Interviewer: The target is a DUF302 domain-containing protein from Planococcaceae.

Target sequence: MNTYIKETTKTRNEAIQAIEISLQQAKFGVLWNFDLSAKLEEKGVQPPAPYTVLEVCKPSIAANVLNESLLAGAFLPCKIVVYEEDEVIKIAMPLPTKLMEGFDNERILTEVKEAEQQLIRCIDQAAD

Starting nanobody, numbered sequentially: EVQLVESGGGLVQAGGSLRLSCVASGITEDGFQMAWYRQPPGNERDWVATINIGGIHYADSVKGRFTVSRDNAKNTLYLQMNSLEPEDTATYYCWDWMSDIWGQGTLVTVSS

Designer: All the structures and effects on binding we discuss come from a predictive model, and none from laboratory measurement.

Interviewer: The first variant is H57Y, in the binder's CDR2. The histidine rests against the target's E20 and hydrogen-bonds to it. What does tyrosine do?

Designer: It is predicted to bind about as well, so the starting design remains the parent. Y57 keeps both interactions with E20 and reaches the target's Q17, while the binder's I53 loses touch with target V30. The gain and loss may cancel.

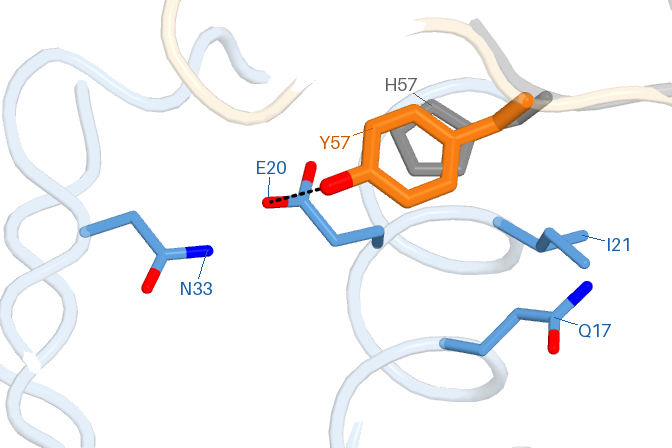
H57Y near target Q17, E20, I21 and N33, with the old side chain gray, the new one orange and target residues blue. The close-ups each come from a single predicted structure, whose polar contacts are dashed; only those that persist from model to model count as bonds in the text.

Interviewer: What about G54K with W97F? G54, in CDR2, only grazes target E20. W97, in CDR3, lies against target F28, G29, L31, C57 and P59, and hydrogen-bonds to the backbone of K27 and C57.

Designer: The calculation disfavors the pair and finds no reliable binding pose. Phenylalanine is smaller than tryptophan and lacks its ring NH, so it may serve that patch poorly, though the lysine could also be responsible.

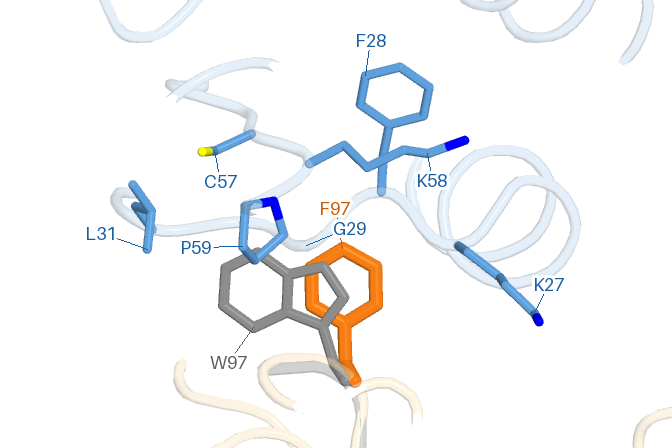
W97F laid onto the parent's pose, by target K27, F28, G29, L31, C57 and P59.

Interviewer: Suppose G54K comes with W95T instead. The binder's W95, also in CDR3, leans on the target's K27.

Designer: That variant is predicted to bind worse, and its placement is uncertain. An aromatic face suits the long hydrocarbon stem of a lysine, and threonine offers much less surface. With G54K present again, I can't separate the causes.

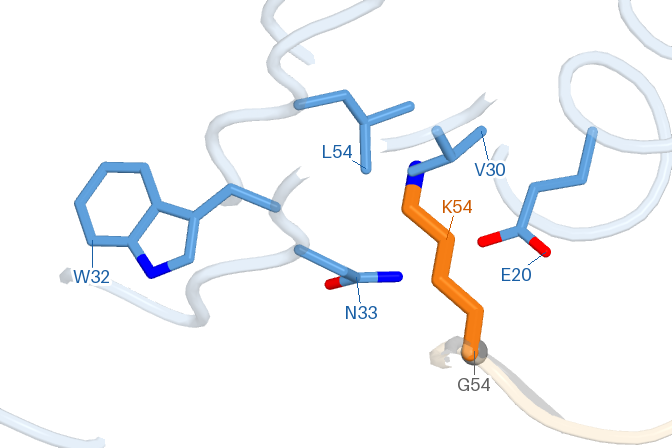
G54K laid onto the parent's pose, near target E20, V30, W32 and N33.

Interviewer: Next is A35Y with W95Q. The alanine, in CDR1, just brushes target Q24, and the tryptophan is the one against K27.

Designer: This is disfavored too, with no trustworthy pose to inspect. Tyrosine may be too bulky for the alanine's space, or glutamine may be a poor substitute for the ring beside K27.

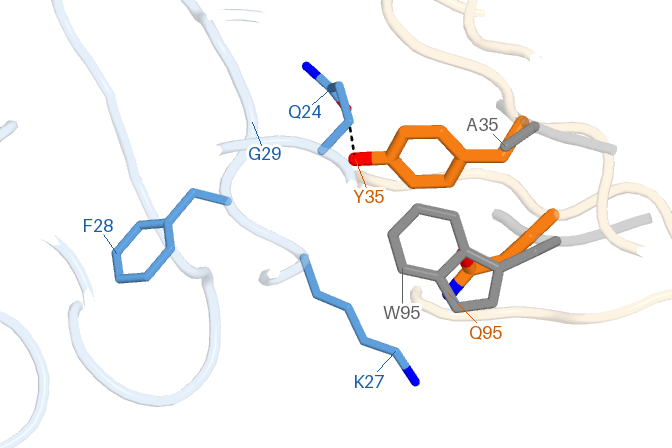
A35Y and W95Q with target Q24, K27, F28 and G29.

Interviewer: How do Q33E and T50M fare? The binder's Q33, in CDR1, hydrogen-bonds to target Q24 and the backbone of F28 and V30. T50, in CDR2, touches Q24 and hydrogen-bonds to it as well.

Designer: Predicted binding is worse, and the model cannot settle on an arrangement. Glutamate lacks the amide NH₂ that can donate hydrogen bonds to backbone carbonyls, while methionine adds length beside Q24. Either could disturb this polar spot.

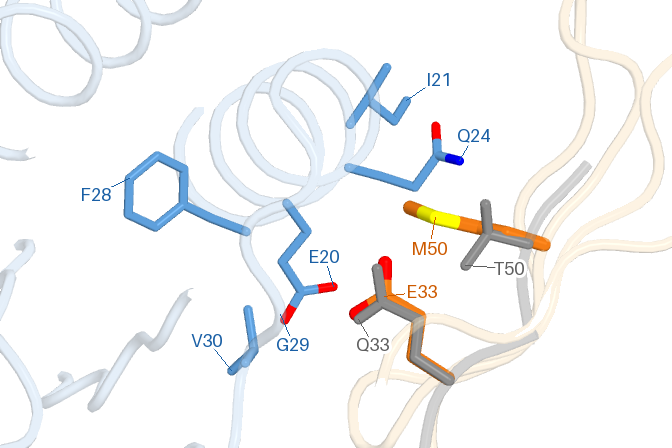
Q33E and T50M among target E20, I21, Q24, F28, G29 and V30.

Interviewer: Now G54R and M98Q. The glycine sits at the edge of target E20, and M98, in CDR3, rests on target P59.

Designer: The calculation disfavors them. Arginine could in principle pair with E20, but no dependable pose supports that. Glutamine is also more polar than methionine, which may make it a poorer neighbor for a proline ring.

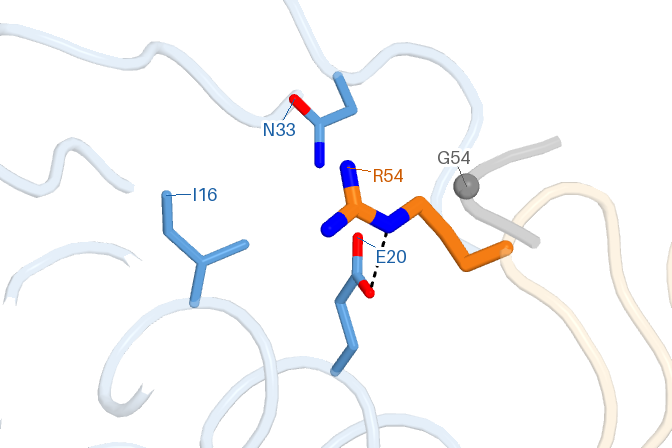
G54R near target I16, E20 and N33.

Interviewer: What about D100G alone? That CDR3 aspartate forms a salt bridge with the target's K27.

Designer: It is predicted to bind worse, without a convincing pose. Here one mutation is responsible. Glycine removes the charge and makes the backbone more flexible, so this parent may depend on the salt bridge, on a steadier loop, or on both.

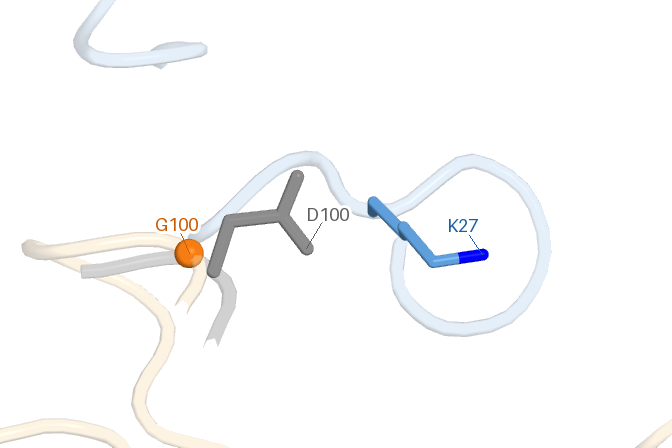
D100G beside target K27.

Interviewer: And if A35S accompanies D100G? That changes both the alanine bordering target Q24 and the aspartate paired with K27.

Designer: The variant is disfavored, and the pose is still unresolved. D100G is enough for such a result, so we learn only that serine doesn't rescue it.

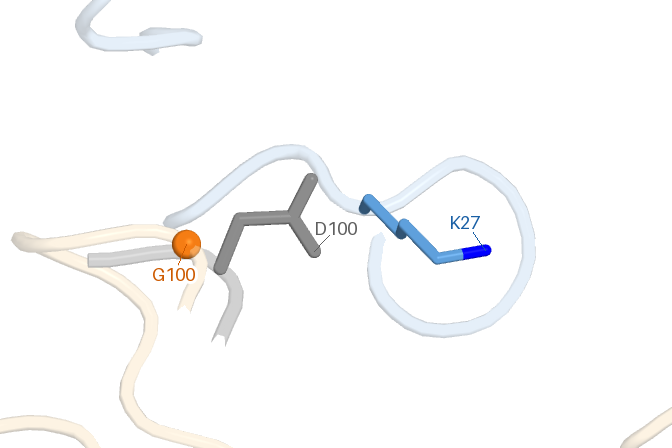
D100G, from the variant that also carries A35S, with target K27.

Interviewer: Take T50V with I53L, both in CDR2. The threonine hydrogen-bonds to target Q24, and the isoleucine lies against target V30 and L31.

Designer: Although the changes look conservative, the variant is predicted to bind worse and has no reliable placement. Valine keeps threonine's bulk without its hydroxyl, and leucine branches differently from isoleucine. I can't tell which matters.

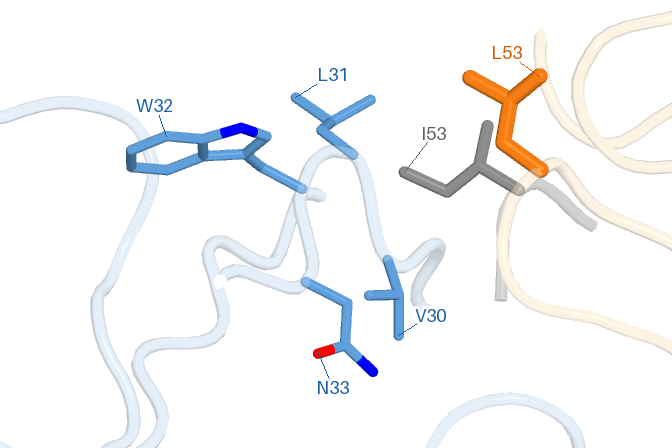
I53L near target V30, L31, W32 and N33.

Interviewer: What happens with G54Y and H57Y together? Both old residues are by target E20, the glycine hardly in contact and the histidine hydrogen-bonded.

Designer: This variant is predicted to bind better and becomes the parent. Y54 lies against target V30, W32 and N33 and hydrogen-bonds to the N33 backbone. Y57 bonds to E20 and touches I21. There are costs: the binder's Q33 and I53 let go of V30, and its Y37 loses a hydrogen bond to Q24. Since H57Y alone is neutral, the gain probably comes from Y54 covering a stretch of strand that glycine cannot, perhaps helped by Y57.

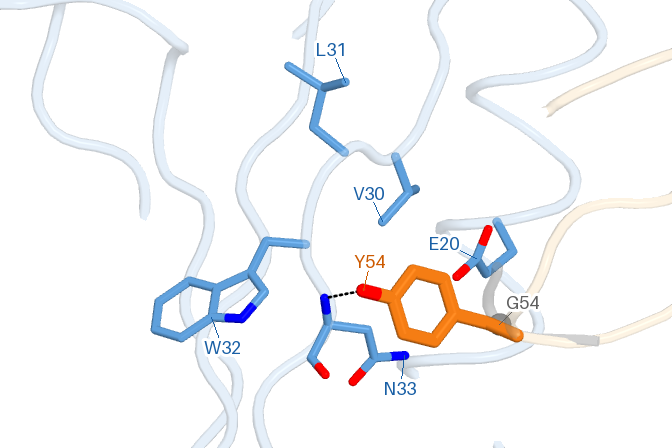
G54Y with target E20, V30, L31, W32 and N33.

Interviewer: On that parent, consider T50S and N52Q. T50 hydrogen-bonds to target Q24, and N52, also in CDR2, is only just in reach of E20.

Designer: The pair is disfavored by the calculation. S50 still touches Q24, but Q52 now makes the hydrogen bond. The binder's Q33 regains its bond to the V30 backbone. At target K27, the D100 salt bridge, absent in this parent, returns, while the binder's framework residue W102 loses contact. These exchanges don't clearly explain the decline.

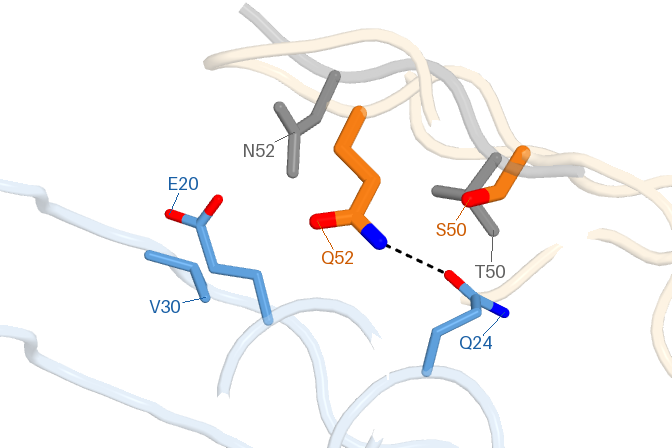
T50S and N52Q near target E20, Q24 and V30.

Interviewer: How about F32Y with T50G? F32, in CDR1, has no consistent contact with the target, and T50 is still bonded to Q24.

Designer: The calculation favors this variant, so both mutations carry forward. Y32 has no consistent contact either, and G50 scarcely meets Q24. The hydrogen bond to target E20 passes from the binder's Y57 to N52. Removing the threonine side chain may let CDR2 settle differently, but neither mutation is tested alone. Evidently the T50 hydrogen bond is dispensable here.

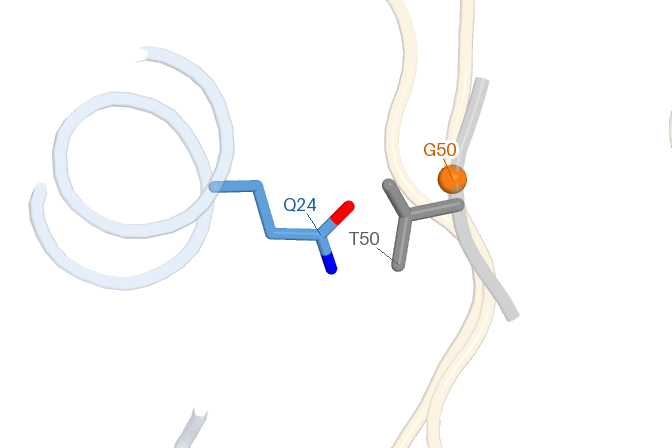
T50G beside target Q24.

Interviewer: Then E29V, in the binder's CDR1. The glutamate makes no lasting contact with the target.

Designer: It is predicted to bind better, and this is the new parent. Valine makes no lasting contact either, so the interface offers no direct explanation. The loop's preferred shape might change, or losing a negative charge might help against an acidic target, but both are guesses.

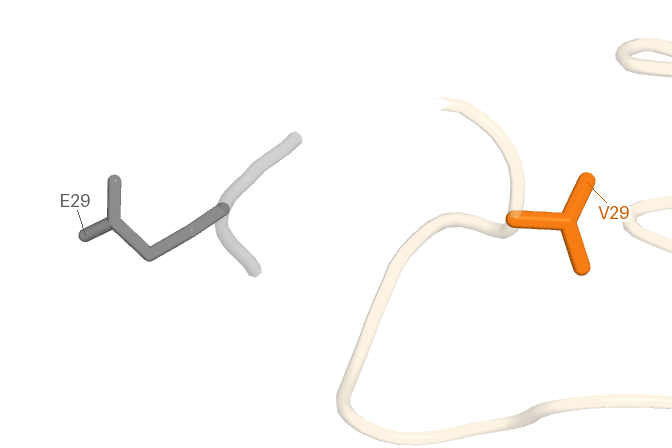
E29V, with the old binder laid onto the new pose and no target residue near enough to draw.

Interviewer: What about Q33M with I53D? In this parent, the binder's Q33 touches target Q24 and hydrogen-bonds to the F28 backbone, while I53 has no regular partner.

Designer: Predicted binding is essentially unchanged, and the parent stays. M33 sits against Q24 and G29 without the backbone bond, and D53 remains out of contact. The binder's framework residue W47 gains a hydrogen bond to Q24, which may make up for the loss.

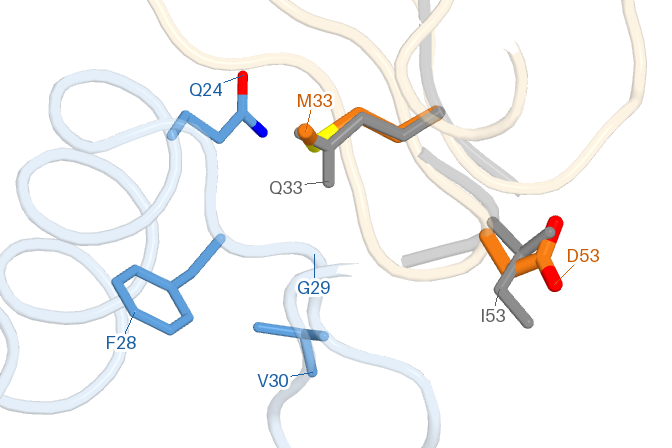
Q33M and I53D with target Q24, F28, G29 and V30.

Interviewer: Now I51H and Y57R, both in CDR2. I51 has only a glancing contact with target Q24, and Y57 lies across E20 and I21.

Designer: That variant is predicted to bind far worse. H51 holds no contact, while R57 forms a salt bridge with E20 and touches I21. The binder's N52 loses its bond to E20, although Y37 and W97 gain bonds to the target backbone and D100 pairs with K27. So added polar contacts don't guarantee a better prediction. Position 51 usually points into a nanobody's core, where histidine may fit badly, and the tyrosine ring may also be missed.

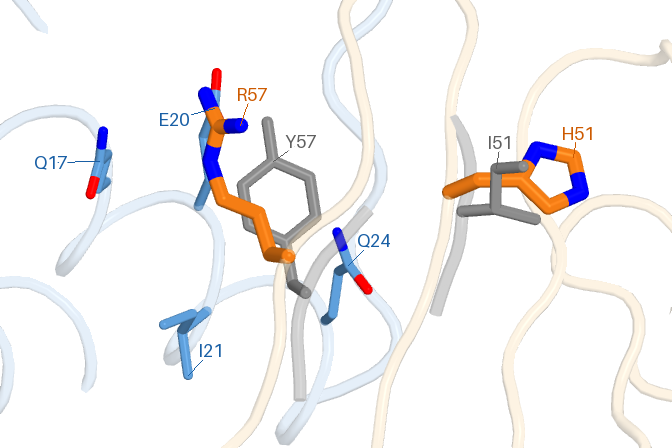
Y57R and I51H near target Q17, E20, I21 and Q24.

Interviewer: What does Q33M do by itself? It replaces the glutamine that touches target Q24 and bonds to the F28 backbone.

Designer: Alone, it is disfavored. M33 again meets Q24 and G29, but its side chain cannot donate the hydrogen bond, which likely accounts for the drop. This suggests that I53D compensates in the earlier pair, even without touching the target.

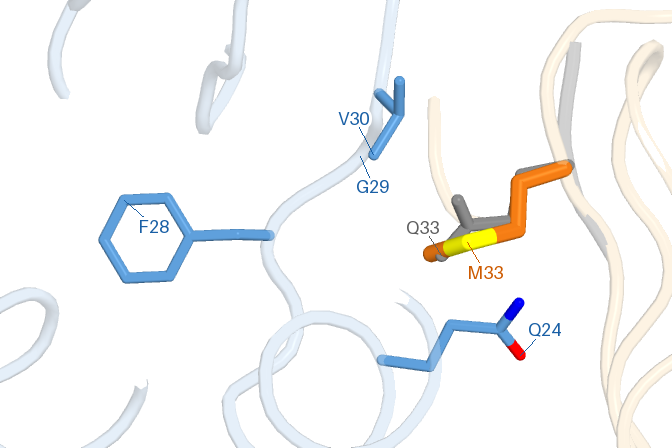
Q33M with target Q24, F28, G29 and V30.

Interviewer: And I51L with Y57I? Those replace the isoleucine skimming target Q24 and the tyrosine over E20 and I21.

Designer: Predicted binding is much worse. The L51 backbone hydrogen-bonds to Q24, and I57 touches E20, I21 and Q24. The binder's Y37 gains a bond to the Q24 backbone, but its Q33 shifts from Q24 and F28 to G29 and V30, and its Y32 loses a contact with L31 that this parent has. The binder seems to sit differently. Both large declines change positions 51 and 57 together, so I can't blame either alone.

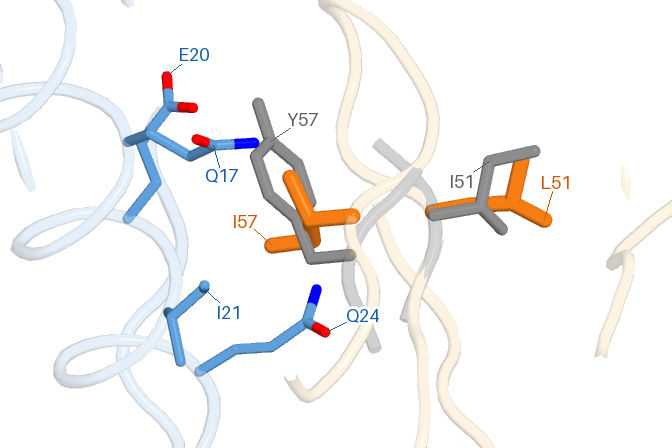
Y57I and I51L near target Q17, E20, I21 and Q24.

Interviewer: What about Y32H with Y54N? The binder's Y32 rests on target L31. Y54 covers V30, W32 and N33 and bonds to the N33 backbone.

Designer: The calculation disfavors the pair. H32 drops out of contact, and N54 touches N33 and hydrogen-bonds to E20 but leaves V30 and W32 uncovered. The binder's Q33 also trades contact with Q24 for a bond to the V30 backbone. The smaller side chains probably bury too little nonpolar surface.

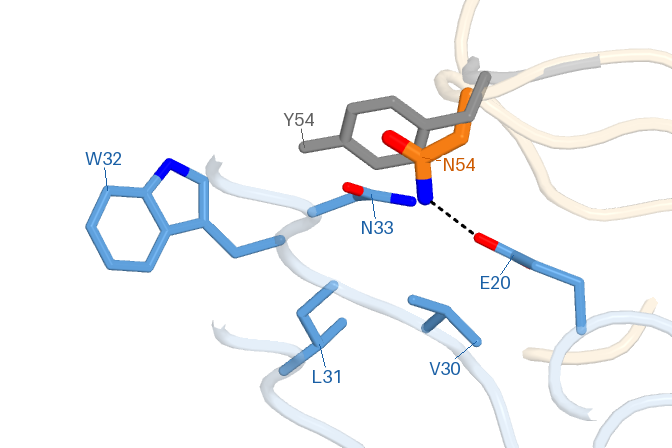
Y54N with target E20, V30, L31, W32 and N33.

Interviewer: Which design comes out best overall?

Designer: The one carrying E29V, F32Y, T50G, G54Y and H57Y. It is predicted to bind far better than the starting design, and its interface is modelled with confidence.

Its sequence is: EVQLVESGGGLVQAGGSLRLSCVASGITVDGYQMAWYRQPPGNERDWVAGINIYGIYYADSVKGRFTVSRDNAKNTLYLQMNSLEPEDTATYYCWDWMSDIWGQGTLVTVSS

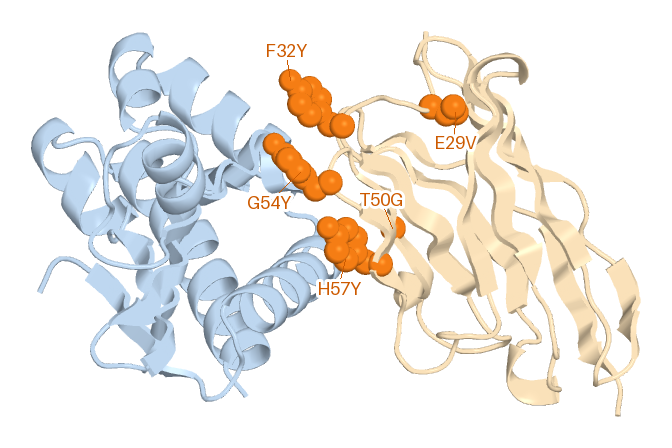
The whole final complex, with the target pale blue, the binder pale orange and side chains that differ from the start as orange spheres.

Interviewer: So what does this target want from a binder?

Designer: The predictions favor broad aromatic coverage with a few well-placed hydrogen bonds. On the target's strand, the binder's Y54 covers V30, W32 and N33, and Y32 meets L31. On the helix, Y57 lies over E20 and I21, and W47 over I21, Q24 and Q25. W97 spans F28, G29, L31, C57 and P59, with the nonpolar M98 also on P59, while W95 and W102 rest against K27.

Among polar residues, they favor the binder's Q33 bonding to the F28 backbone and N52 bonding to E20. Glycine at 50 and valine at 29 belong to favored variants, for less clear reasons.

They disfavor Q33M alone and, in the starting design, D100G, although the final interface lacks that salt bridge. Variants that shrink the binder's aromatic residues at 32, 54, 95 or 97, put a positive charge at 54, or replace I51 and Y57 together are also disfavored, though that evidence comes entirely from paired mutations.